# Stepwise mutation of a minibinder against an archaeal nucleotidyltransferase domain

Target, an archaeal nucleotidyltransferase domain-containing protein (possibly a single domain): MELEECGKLGRIQPEYVDLLREYCSAMERHFAGDLISICVFGSVARGESEPSSDIDVMVVAENLPQDAGERTRSTNYIHEALKKTDARARLKSLGRSTLISDIFLTPQEVQRHPPILIDMVEDAVILYDRGGFIRKVLTNLKEKLEKMGARRISTKRGYLWILKPNIKPSEVVEV

Starting minibinder, 77 residues: MWENLAKVKSKNFELYLYKNPDEPDSDGFYYIIVRFPNGKSMLLIVRTSNDMPKEEKEEYLKSLANDSEFLKFLKEQ

Structure prediction before any mutation:
């Protein structure tokens, strides 16, 4: 199946596109009706990847095991199969890392706004999105961050977000 | 309760580095509390490429404490 609703592939450097299409197809077969969303984030999503950069991916699906290690183990065969594709060979021949660093979250975990989502609000490239689930989550989170006055600053060591300008250490941010 | 992983004292503020141990997939994510002499504080979230080894945590805070864009932002507050 082609990458539906994925109109932003233009930011992703073209050498990654074929591998990401293979990845999405494999994840769609694995999760079937449980698959909700797939997003690329990080330097690849920003078009800023370096040769050693991982390809950071978030997969949202129903009915995931509670244990994060089991989520990774149950999909490891997909990564092994991708090693045999022409797409992976082409990316490798260009001297780029082919490592897809994926994480798997349930819709409930996503809606608790784990910190990885804050990083995605500006930069994520949506590859698959059932019913607009992740697009809506990110849009709502962006509005929430704007209302609280959150800002992103670029420093020499990377990006940082100012979440609450006047808090005490005992306050826990729930986003 | 979050554990303080590193601390740096600068002329006009202190930086305290934390992780939230209950967050899934927190590799490379940290919280920083900026504490000012007037008793006010600020919460930041930062992303590094990967979790920092122990010896790099203090270096990171020192680098941030001297970062021109960060210092400019603090002066605007």
């Amino acid at each position: 199946m082609e990458l539906e609703e994925c109109g932003k592939l233009g930011r992703i450097q073209p050498e990654y596109v074929d591998l990401l299409r293979e990845y999405c197809s494999a994840m769609e077969r694995h999760f079937a009706g449980d698959l909700i969303s797939i997003c690329v984030f990080g330097s690849v999503a920003r078009g800023e990847s370096e040769p050693s950069s991982d390809i950071d991916v978030m997969v949202v699906a129903e009915n995931l095991p509670q244990d994060a290690g089991e989520r990774t183990r149950s999909t490891n065969y997909i990564h092994e199969a991708l090693k045999k594709t022409d797409a992976r060979a082409r990316l490798k021949s260009l001297g780029r890392s082919t490592l897809i660093s994926d994480i798997f979250l349930t819709p409930q975990e996503v809606q608790r706004h784990p910190p990885i989502l804050i990083d995605m609000v500006e930069d994520a490239v949506i590859l698959y999105d059932r019913g607009g689930f992740i697009r809506k989550v990110l849009t709502n989170l962006k509005e929430k961050l704007e209302k609280m006055g959150a800002r992103r600053i670029s420093t020499k060591r990377g990006y940082l977000w100012i979440l609450k300008p006047n808090i005490k250490p005992s306050e826990v941010v729930e986003v | 309760m979050w554990e303080n992983l590193a601390k740096v004292k600068s002329k006009n503020f202190e930086l305290y580095l934390y992780k939230n141990p209950d967050e899934p997939d927190s590799d490379g994510f940290y919280y920083i509390i900026v504490r000012f002499p007037n008793g006010k504080s600020m919460l930041l979230i930062v992303r590094t490429s990967n979790d920092m080894p122990k010896e790099e945590k203090e270096e990171y805070l020192k680098s941030l404490a001297n970062d021109s864009e960060f210092l400019k932002f603090l002066k605007e507050q």

In the starting model, the binder's fourth strand paired with the target backbone along Trp161–Ile167 and lay against target Leu160, Ile162 and Leu163. Binder Phe29 covered a neighboring helix at Pro115, Ile116 and Asp119, while the binder's helices reached target Arg151–Arg157.

All structures and outcomes were computed, and no binding was measured. A script chose the mutations, applying each set to the parent sequence, the best design up to that point. Mutated residues belong to the binder, and their contact partners to the target.

## Step 1: Leu43Val + Leu44Val + Glu69Asp

Leu43 lay against target Leu163, Ile167 and Val173, and Leu44 against Leu160 and Ile162. Glu69 grazed Ile153 and Ser154. The calculation disfavored the variant, and it was dropped. No reliable complex was predicted, possibly because the shorter valines covered too little of the target's hydrophobic strand.

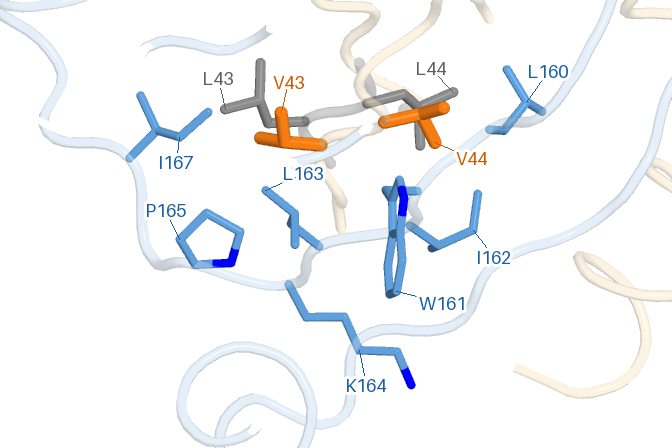
Leu43Val and Leu44Val near target Leu160, Ile162, Leu163 and Ile167, with old side chains gray, new ones orange and target residues blue. The close-ups each come from a single predicted structure, whose polar contacts are dashed; a bond that most other predictions lack is treated as absent in the text.

## Step 2: Tyr31Phe + Ser63Leu + Leu64Val

Tyr31 lightly touched target Pro115, Ser63 met Arg157, and Leu64 rested on Leu160. This set was disfavored and discarded. The binder could not be placed with confidence, so any reason, such as valine falling short of Leu160, remained conjecture.

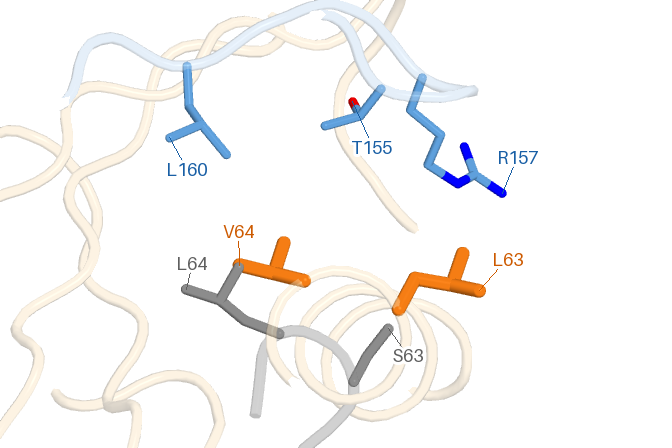
Leu64Val and Ser63Leu beside target Thr155, Arg157 and Leu160.

## Step 3: Trp2Phe + Ile45Leu + Glu69Asn

Ile45 contacted target Leu163 and made a backbone hydrogen bond with Trp161. Trp2 only brushed Val172, as Glu69 did Ile153 and Ser154. Strongly favored by the calculation, this variant became the parent sequence.

Leu45 kept the earlier contacts and also reached Pro115 and Ile118. Branching farther from the backbone probably let it bridge the target's strand and helix. Phe2 met Val175 and Asn69 hydrogen-bonded to the Ser154 backbone, so the gain could not be assigned to one mutation.

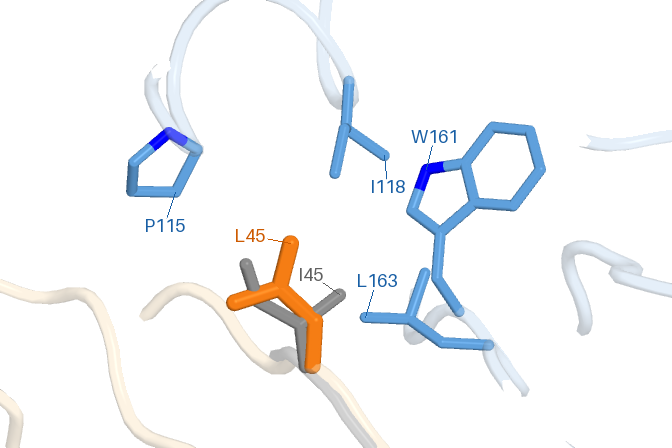
Ile45Leu among target Pro115, Ile118, Trp161 and Leu163.

## Step 4: Phe29Tyr + Lys40Arg + Phe73Tyr

Phe29 covered target Pro115, Ile116 and Asp119, Lys40 lay on Pro169, and Phe73 touched Arg151 and Ile162. The calculation favored these mutations, which were carried forward.

Tyr29 preserved the ring contacts and added a hydrogen bond to Asp119, whose carboxylate suits a hydroxyl donor. Arg40 hydrogen-bonded to Asn166, while Tyr73 retained only Ile162. The added polar bonds plausibly accounted for the gain.

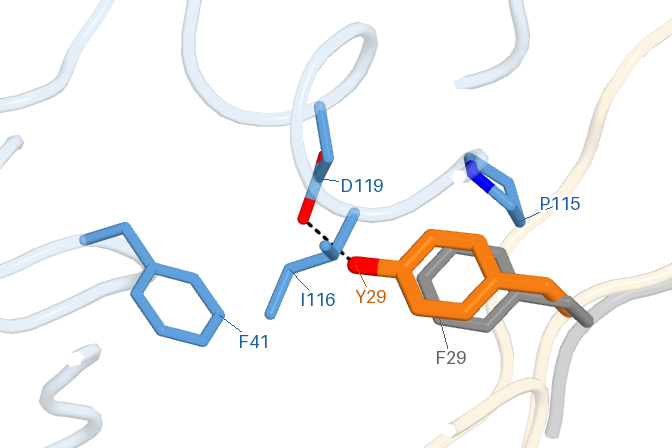
Phe29Tyr beside target Pro115, Ile116 and Asp119.

## Step 5: Glu23Asp + Ile33Met + Leu45Asn

Glu23 touched target Pro115, Ile33 met Val173, and Leu45 sat among Pro115, Ile118 and Leu163. The combination was strongly disfavored, leaving the parent sequence in place.

Asp23 and Met33 made no lasting contact, and the binder slid along the target strand: Asn45 paired with Leu163, while binder Arg47 took over Trp161. Losing a hydrophobic anchor at position 45 may have allowed the slip.

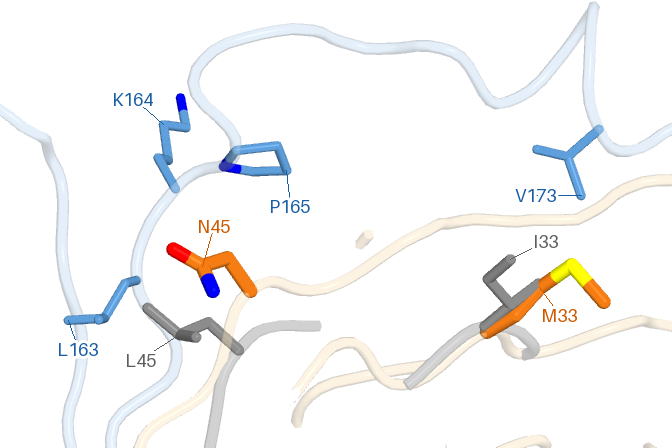
Leu45Asn and Ile33Met near target Leu163, Lys164 and Val173, with the old binder overlaid on the new pose.

## Step 6: Tyr31Val + Met42Phe + Arg47Lys

Tyr31 lay against target Leu163 and Val175, and Met42 against Ile162 and Pro165. Arg47 formed salt bridges with Asp56 and Asp119. The calculation strongly disfavored the set, and none of it was kept.

The binder changed position. Val31 lost contact, Phe42 only skimmed Asn166 and Ile167, and Lys47 gave up Asp56, holding Asp119 while meeting Ile118 and the Trp161 backbone. Removing the tyrosine ring and arginine's broad charged group probably loosened the fit.

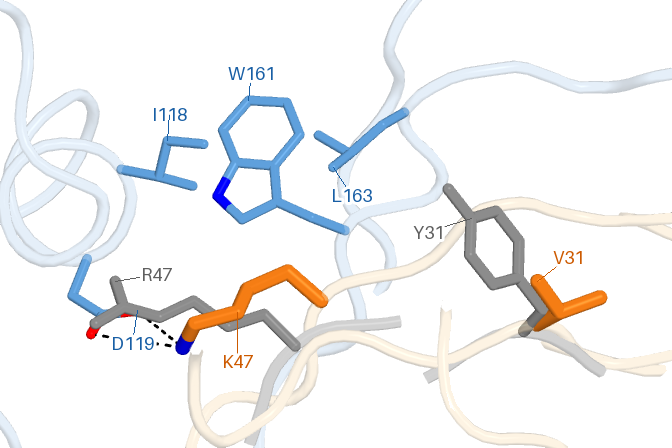
Arg47Lys and Tyr31Val near target Ile118, Asp119, Trp161 and Leu163, with the old binder overlaid on the new pose.

## Step 7: Asn4Gln + Arg40Lys + Glu76Gln

Arg40 hydrogen-bonded to target Asn166, whereas Asn4 and Glu76 had no regular partners. The variant was neither favored nor disfavored, and the parent sequence stood. Both glutamines stayed clear of the target, and Lys40 merely grazed the Asn166–Pro169 loop. The Asn166 bond thus seemed dispensable, pointing to Tyr29 as a likelier contributor in step 4.

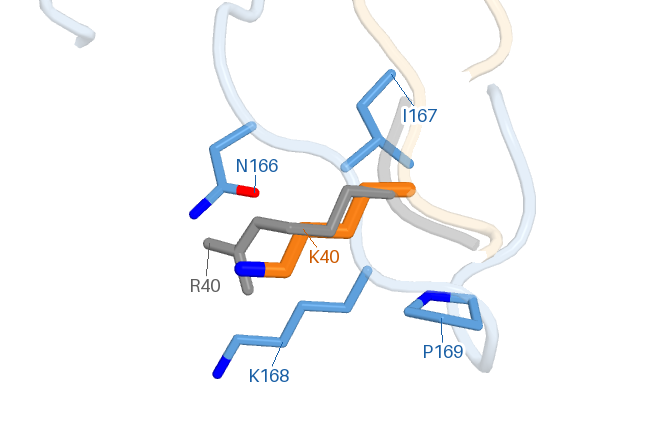
Arg40Lys beside target Asn166, Ile167, Lys168 and Pro169.

## Step 8: Glu23Phe + Tyr29Gln + Ser41Met

Glu23 touched target Pro115, Tyr29 covered Pro115 and Ile116 while bonding to Asp119, and Ser41 paired with the Ile167 backbone. These mutations were disfavored by the calculation and set aside.

Phe23 added Pro114, and Met41 added side-chain contacts with Ile167 and Pro169, but Gln29 kept only Pro115. The loss of the ring and its hydrogen bond may have outweighed those additions.

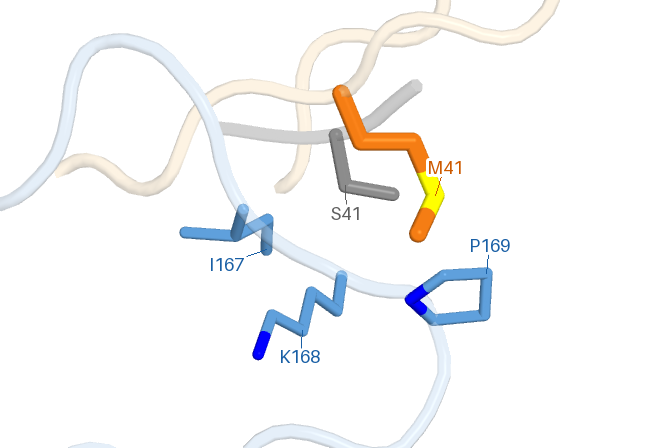
Ser41Met beside target Ile167, Lys168 and Pro169.

## Step 9: Asp25Asn + Leu45Gly + Tyr60Met

Asp25 rested on target Ile103, Leu45 on Pro115, Ile118 and Leu163, and Tyr60 on Arg157. The calculation preferred the parent sequence, disfavoring this variant. Met60 still met Arg157, and Asn25 faintly touched Ile103 and Leu105. Gly45 retained only the backbone bond to Trp161, presumably leaving the hydrophobic hollow unfilled.

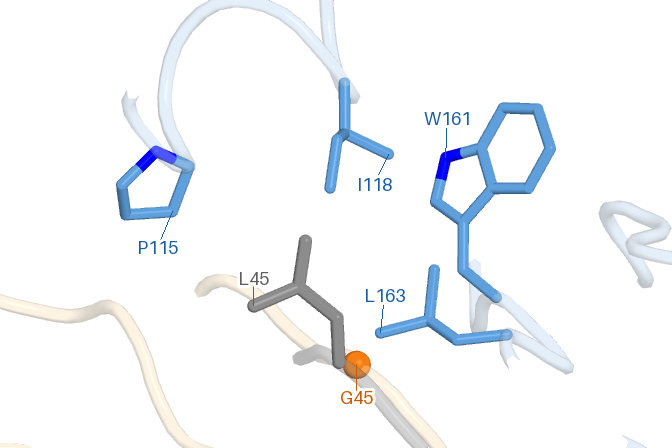
Leu45Gly among target Pro115, Ile118, Trp161 and Leu163.

## Step 10: Asp27Pro + Asn66Lys + Glu76Gln

None of the three original residues was in sustained contact with the target. The variant was favored and replaced the parent sequence.

The new residues also lacked lasting contacts, although binder Ser26 now met target Pro115. Proline may have stiffened that loop, or the more positive net charge may have helped, but the contacts did not establish a cause.

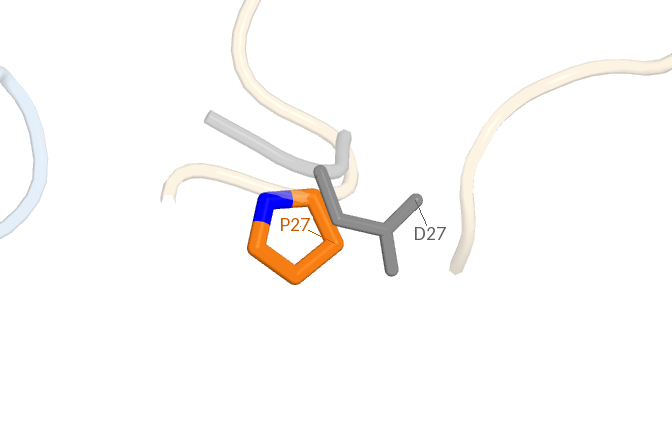
Asp27Pro, with no target residue near enough to be drawn.

## Step 11: Leu45Trp + Ser63Thr + Tyr73Glu

Leu45 occupied the hollow at target Pro115, Ile118 and Leu163, Ser63 touched Arg157, and Tyr73 met Arg151 and Ile162. Disfavored by the calculation, the set was not adopted.

Trp45 additionally reached Asp119 and Trp161, Thr63 kept Arg157, and Glu73 formed a salt bridge with Arg151. However, binder Ser26 lost its contact with Pro115, and Tyr29 its close fit against Asp119, suggesting that the indole crowded its neighbors.

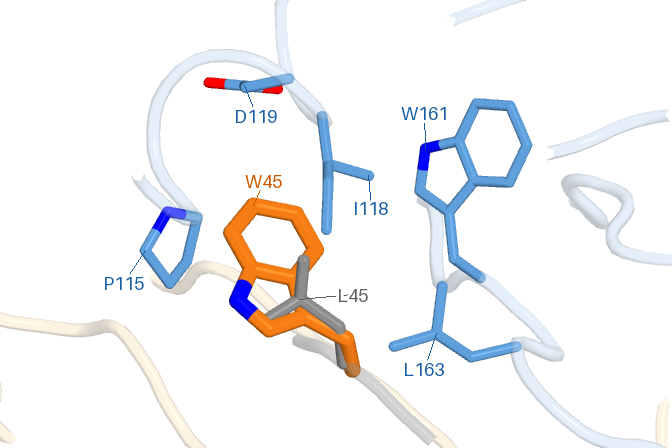
Leu45Trp among target Pro115, Ile118, Asp119, Trp161 and Leu163.

## Step 12: Phe2Gln + Ser41Asn + Phe70Tyr

Phe2 touched target Val175, Ser41 adjoined Ile167 and bonded to its backbone, and Phe70 lay on Ile153. The calculation showed no clear preference, so the parent sequence was retained. Asn41 and Tyr70 reproduced the earlier contacts, while Gln2 lost Val175, which apparently mattered little.

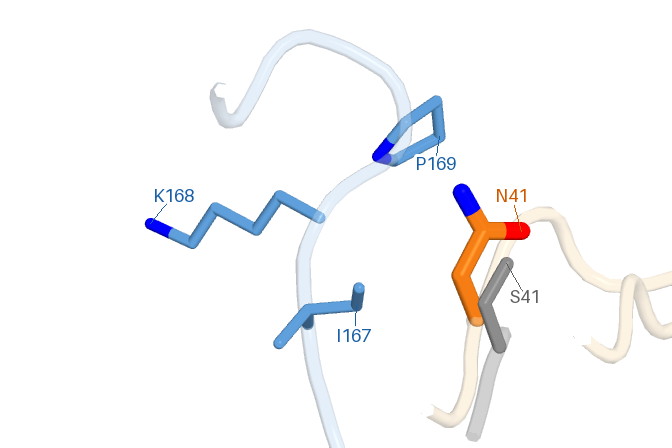
Ser41Asn beside target Ile167, Lys168 and Pro169.

## Step 13: Gly39Thr + Ser41Leu + Asp67Met

Gly39 skirted target Ile167–Pro169, and Ser41 paired with Ile167. Asp67 touched Thr155 and hydrogen-bonded to the Lys156 backbone. This variant was strongly disfavored and rejected. It yielded no dependable binding geometry. Added bulk beside the target loop could have been responsible, as could methionine's inability to replace the aspartate's bond.

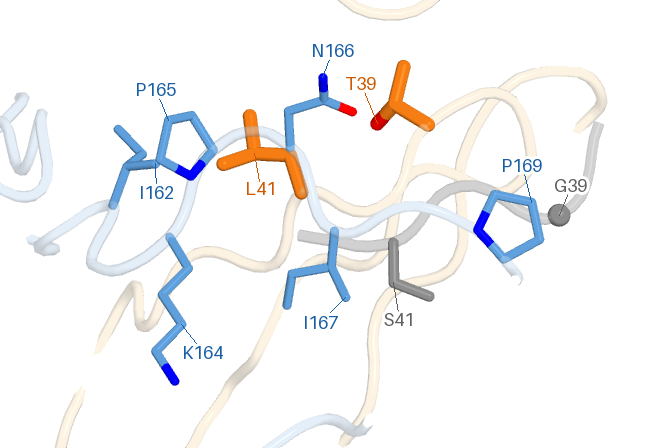
Ser41Leu and Gly39Thr near target Pro165, Asn166, Ile167 and Pro169, with the variant overlaid on the earlier design's pose.

## Step 14: Asp25Ile + Met42Ile + Tyr60Val

Asp25 now touched target Ala68, Met42 lay on Ile162 and Pro165, and Tyr60 met Arg157. The calculation favored the variant, making it the parent sequence.

Ile25 settled against Leu105, Glu109 and Pro114. Nearby, binder Asn20 gained Pro115, and Asp22 gained Pro114 and a salt bridge with Arg112. Ile42 kept only Pro165 and Val60 scarcely reached Arg157, so the benefit probably came from seating the loop on a largely nonpolar patch.

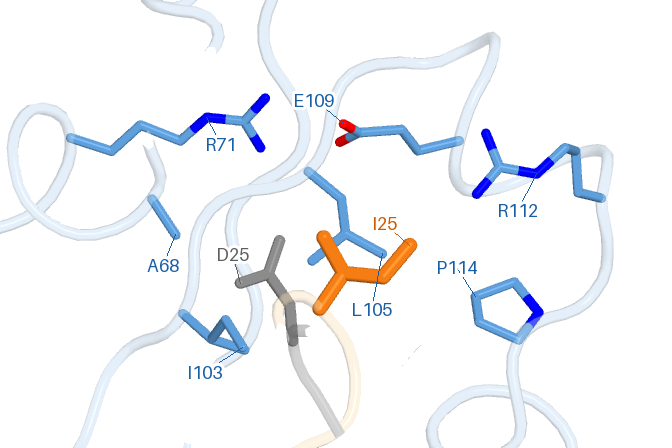
Asp25Ile near target Ala68, Leu105, Glu109, Arg112 and Pro114.

## Step 15: Met1Glu + Tyr29Arg + Tyr73His

Met1 brushed target Val173, Tyr29 spanned Pro115, Ile116 and Asp119, and Tyr73 rested on Ile162. The set was strongly disfavored by the calculation and went no further. No credible complex emerged. Although arginine could in principle pair with Asp119, it may have been a poor substitute for a ring over Pro115 and Ile116.

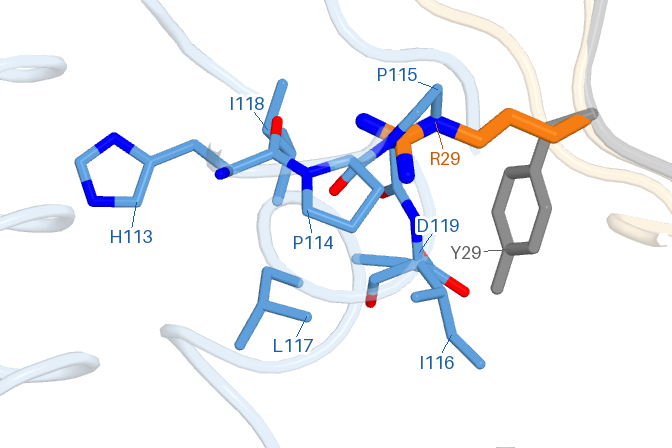
Tyr29Arg near target Pro115, Ile116 and Asp119, with the variant overlaid on the earlier design's pose.

## Step 16: Asn20Leu + Glu59Lys + Asp67Ile

Asn20 touched target Pro115, Glu59 grazed Arg157, and Asp67 met Thr155 and bonded to the Lys156 backbone. The calculation strongly disfavored these changes, and the parent sequence remained.

Ile67 kept Thr155 but could not form the hydrogen bond, and Lys59 lost touch with the like-charged Arg157. Leu20 still met Pro115, yet binder Asp22 lost its Arg112 salt bridge and Ser26 its bond to the Ile116 backbone. Polar losses in both regions probably contributed.

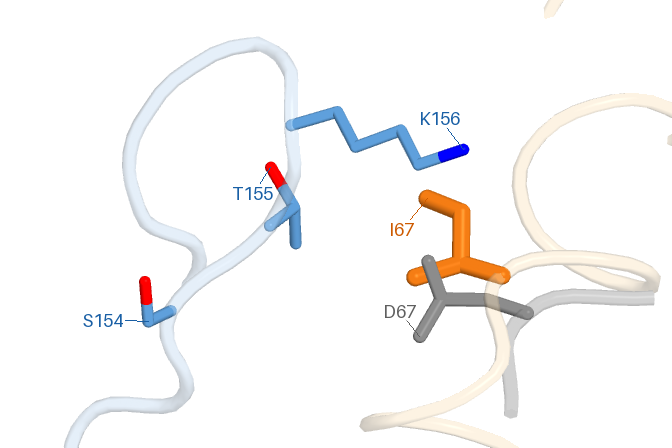
Asp67Ile beside target Ser154, Thr155 and Lys156.

## Step 17: Arg40Tyr + Val60Asp + Tyr73Glu

Arg40 bonded to target Asn166 and touched Pro169, Val60 skimmed Arg157, and Tyr73 lay on Ile162. The variant was disfavored and was not retained.

Tyr40 lay along Lys168 and Pro169, while Asp60 and Glu73 formed salt bridges with Arg157 and Arg151, respectively. Position 73 traded Ile162 for Ile153, and binder Phe70 lost Leu160. As in step 11, charge pairing may have been too weak a replacement for the aromatic ring.

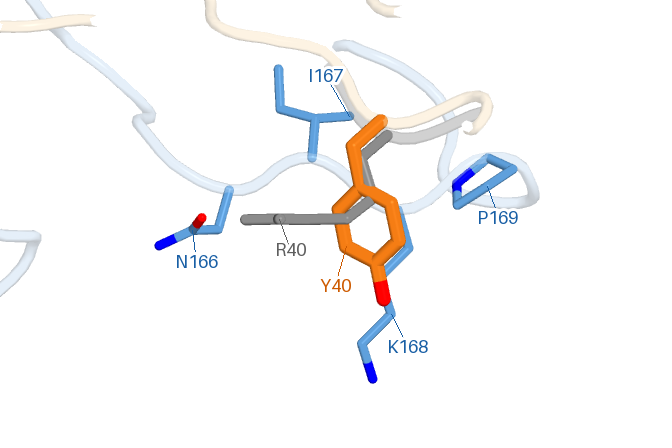
Arg40Tyr beside target Asn166, Ile167, Lys168 and Pro169.

## Step 18: Ile25Val + Ser41Ile + Leu45Asn

Ile25 contacted target Leu105, Glu109 and Pro114, Ser41 paired with Ile167, and Leu45 met Pro115, Ile118 and Leu163. Strongly disfavored by the calculation, the variant was discarded.

Ile41 added Pro169, but Val25 kept only Leu105. Asn45 maintained the strand pairing while losing Pro115 and Ile118, and binder Tyr31 lost Leu163 and Val175. Reduced hydrophobic contact was the likely cause.

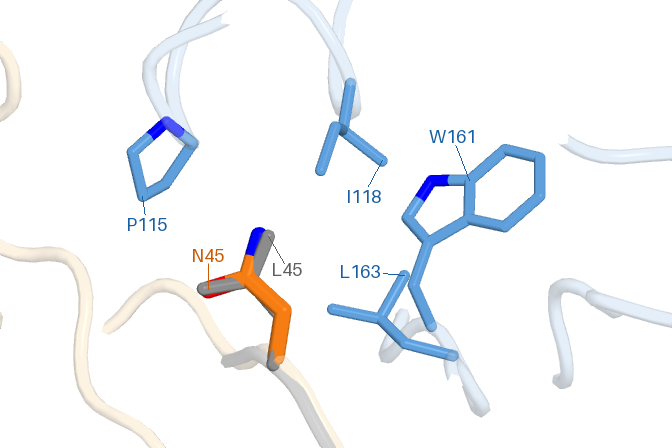
Leu45Asn among target Pro115, Ile118, Trp161 and Leu163.

## Final design

The best design combined the mutations from steps 3, 4, 10 and 14. It was strongly favored over the starting sequence, and its interface was predicted with confidence.

Final sequence: MFENLAKVKSKNFELYLYKNPDEPISPGYYYIIVRFPNGRSILLLVRTSNDMPKEEKEEVLKSLAKDSNFLKYLKQQ

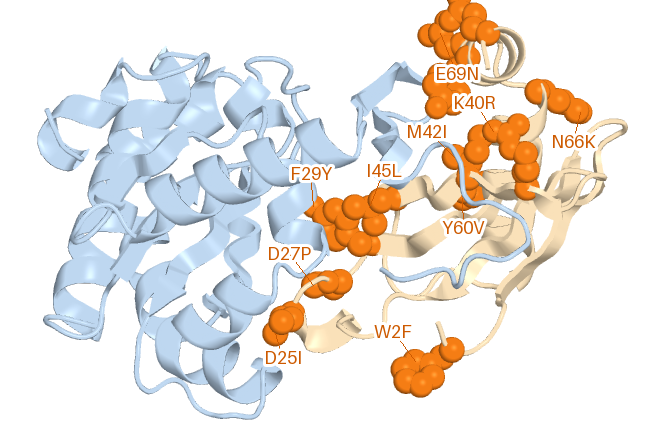
The whole final complex, with the target pale blue, the binder pale orange and side chains that differ from the start as orange spheres.

## What the predictions favored

Because mutations were made in groups, preferences at individual positions were inferred. The predictions favored a binder strand paired with the target along Trp161–Ile167, with leucines at binder positions 43 and 44 covering its hydrophobic side chains. Leucine at 45 suited the hollow formed by target Pro115, Ile118 and Leu163.

Around that strand, the preferred binder carried Tyr29 for both its ring and its bond to target Asp119, Tyr31 against Leu163 and Val175, and Ile25 against Leu105 and Pro114. Aromatic residues at binder positions 70 and 73 covered target Ile153, Leu160 and Ile162. Polar anchors joined binder Asp22 to Arg112, Arg47 to Asp56, and Asp67 to the Lys156 backbone. Positions 2 and 4 appeared tolerant.

The predictions argued against glycine, asparagine or tryptophan at binder position 45, glutamine or arginine at 29, and hydrophobic replacements for Ser41 or Asp67. Trading the ring at 73 for a salt bridge was also disfavored both times it was tried.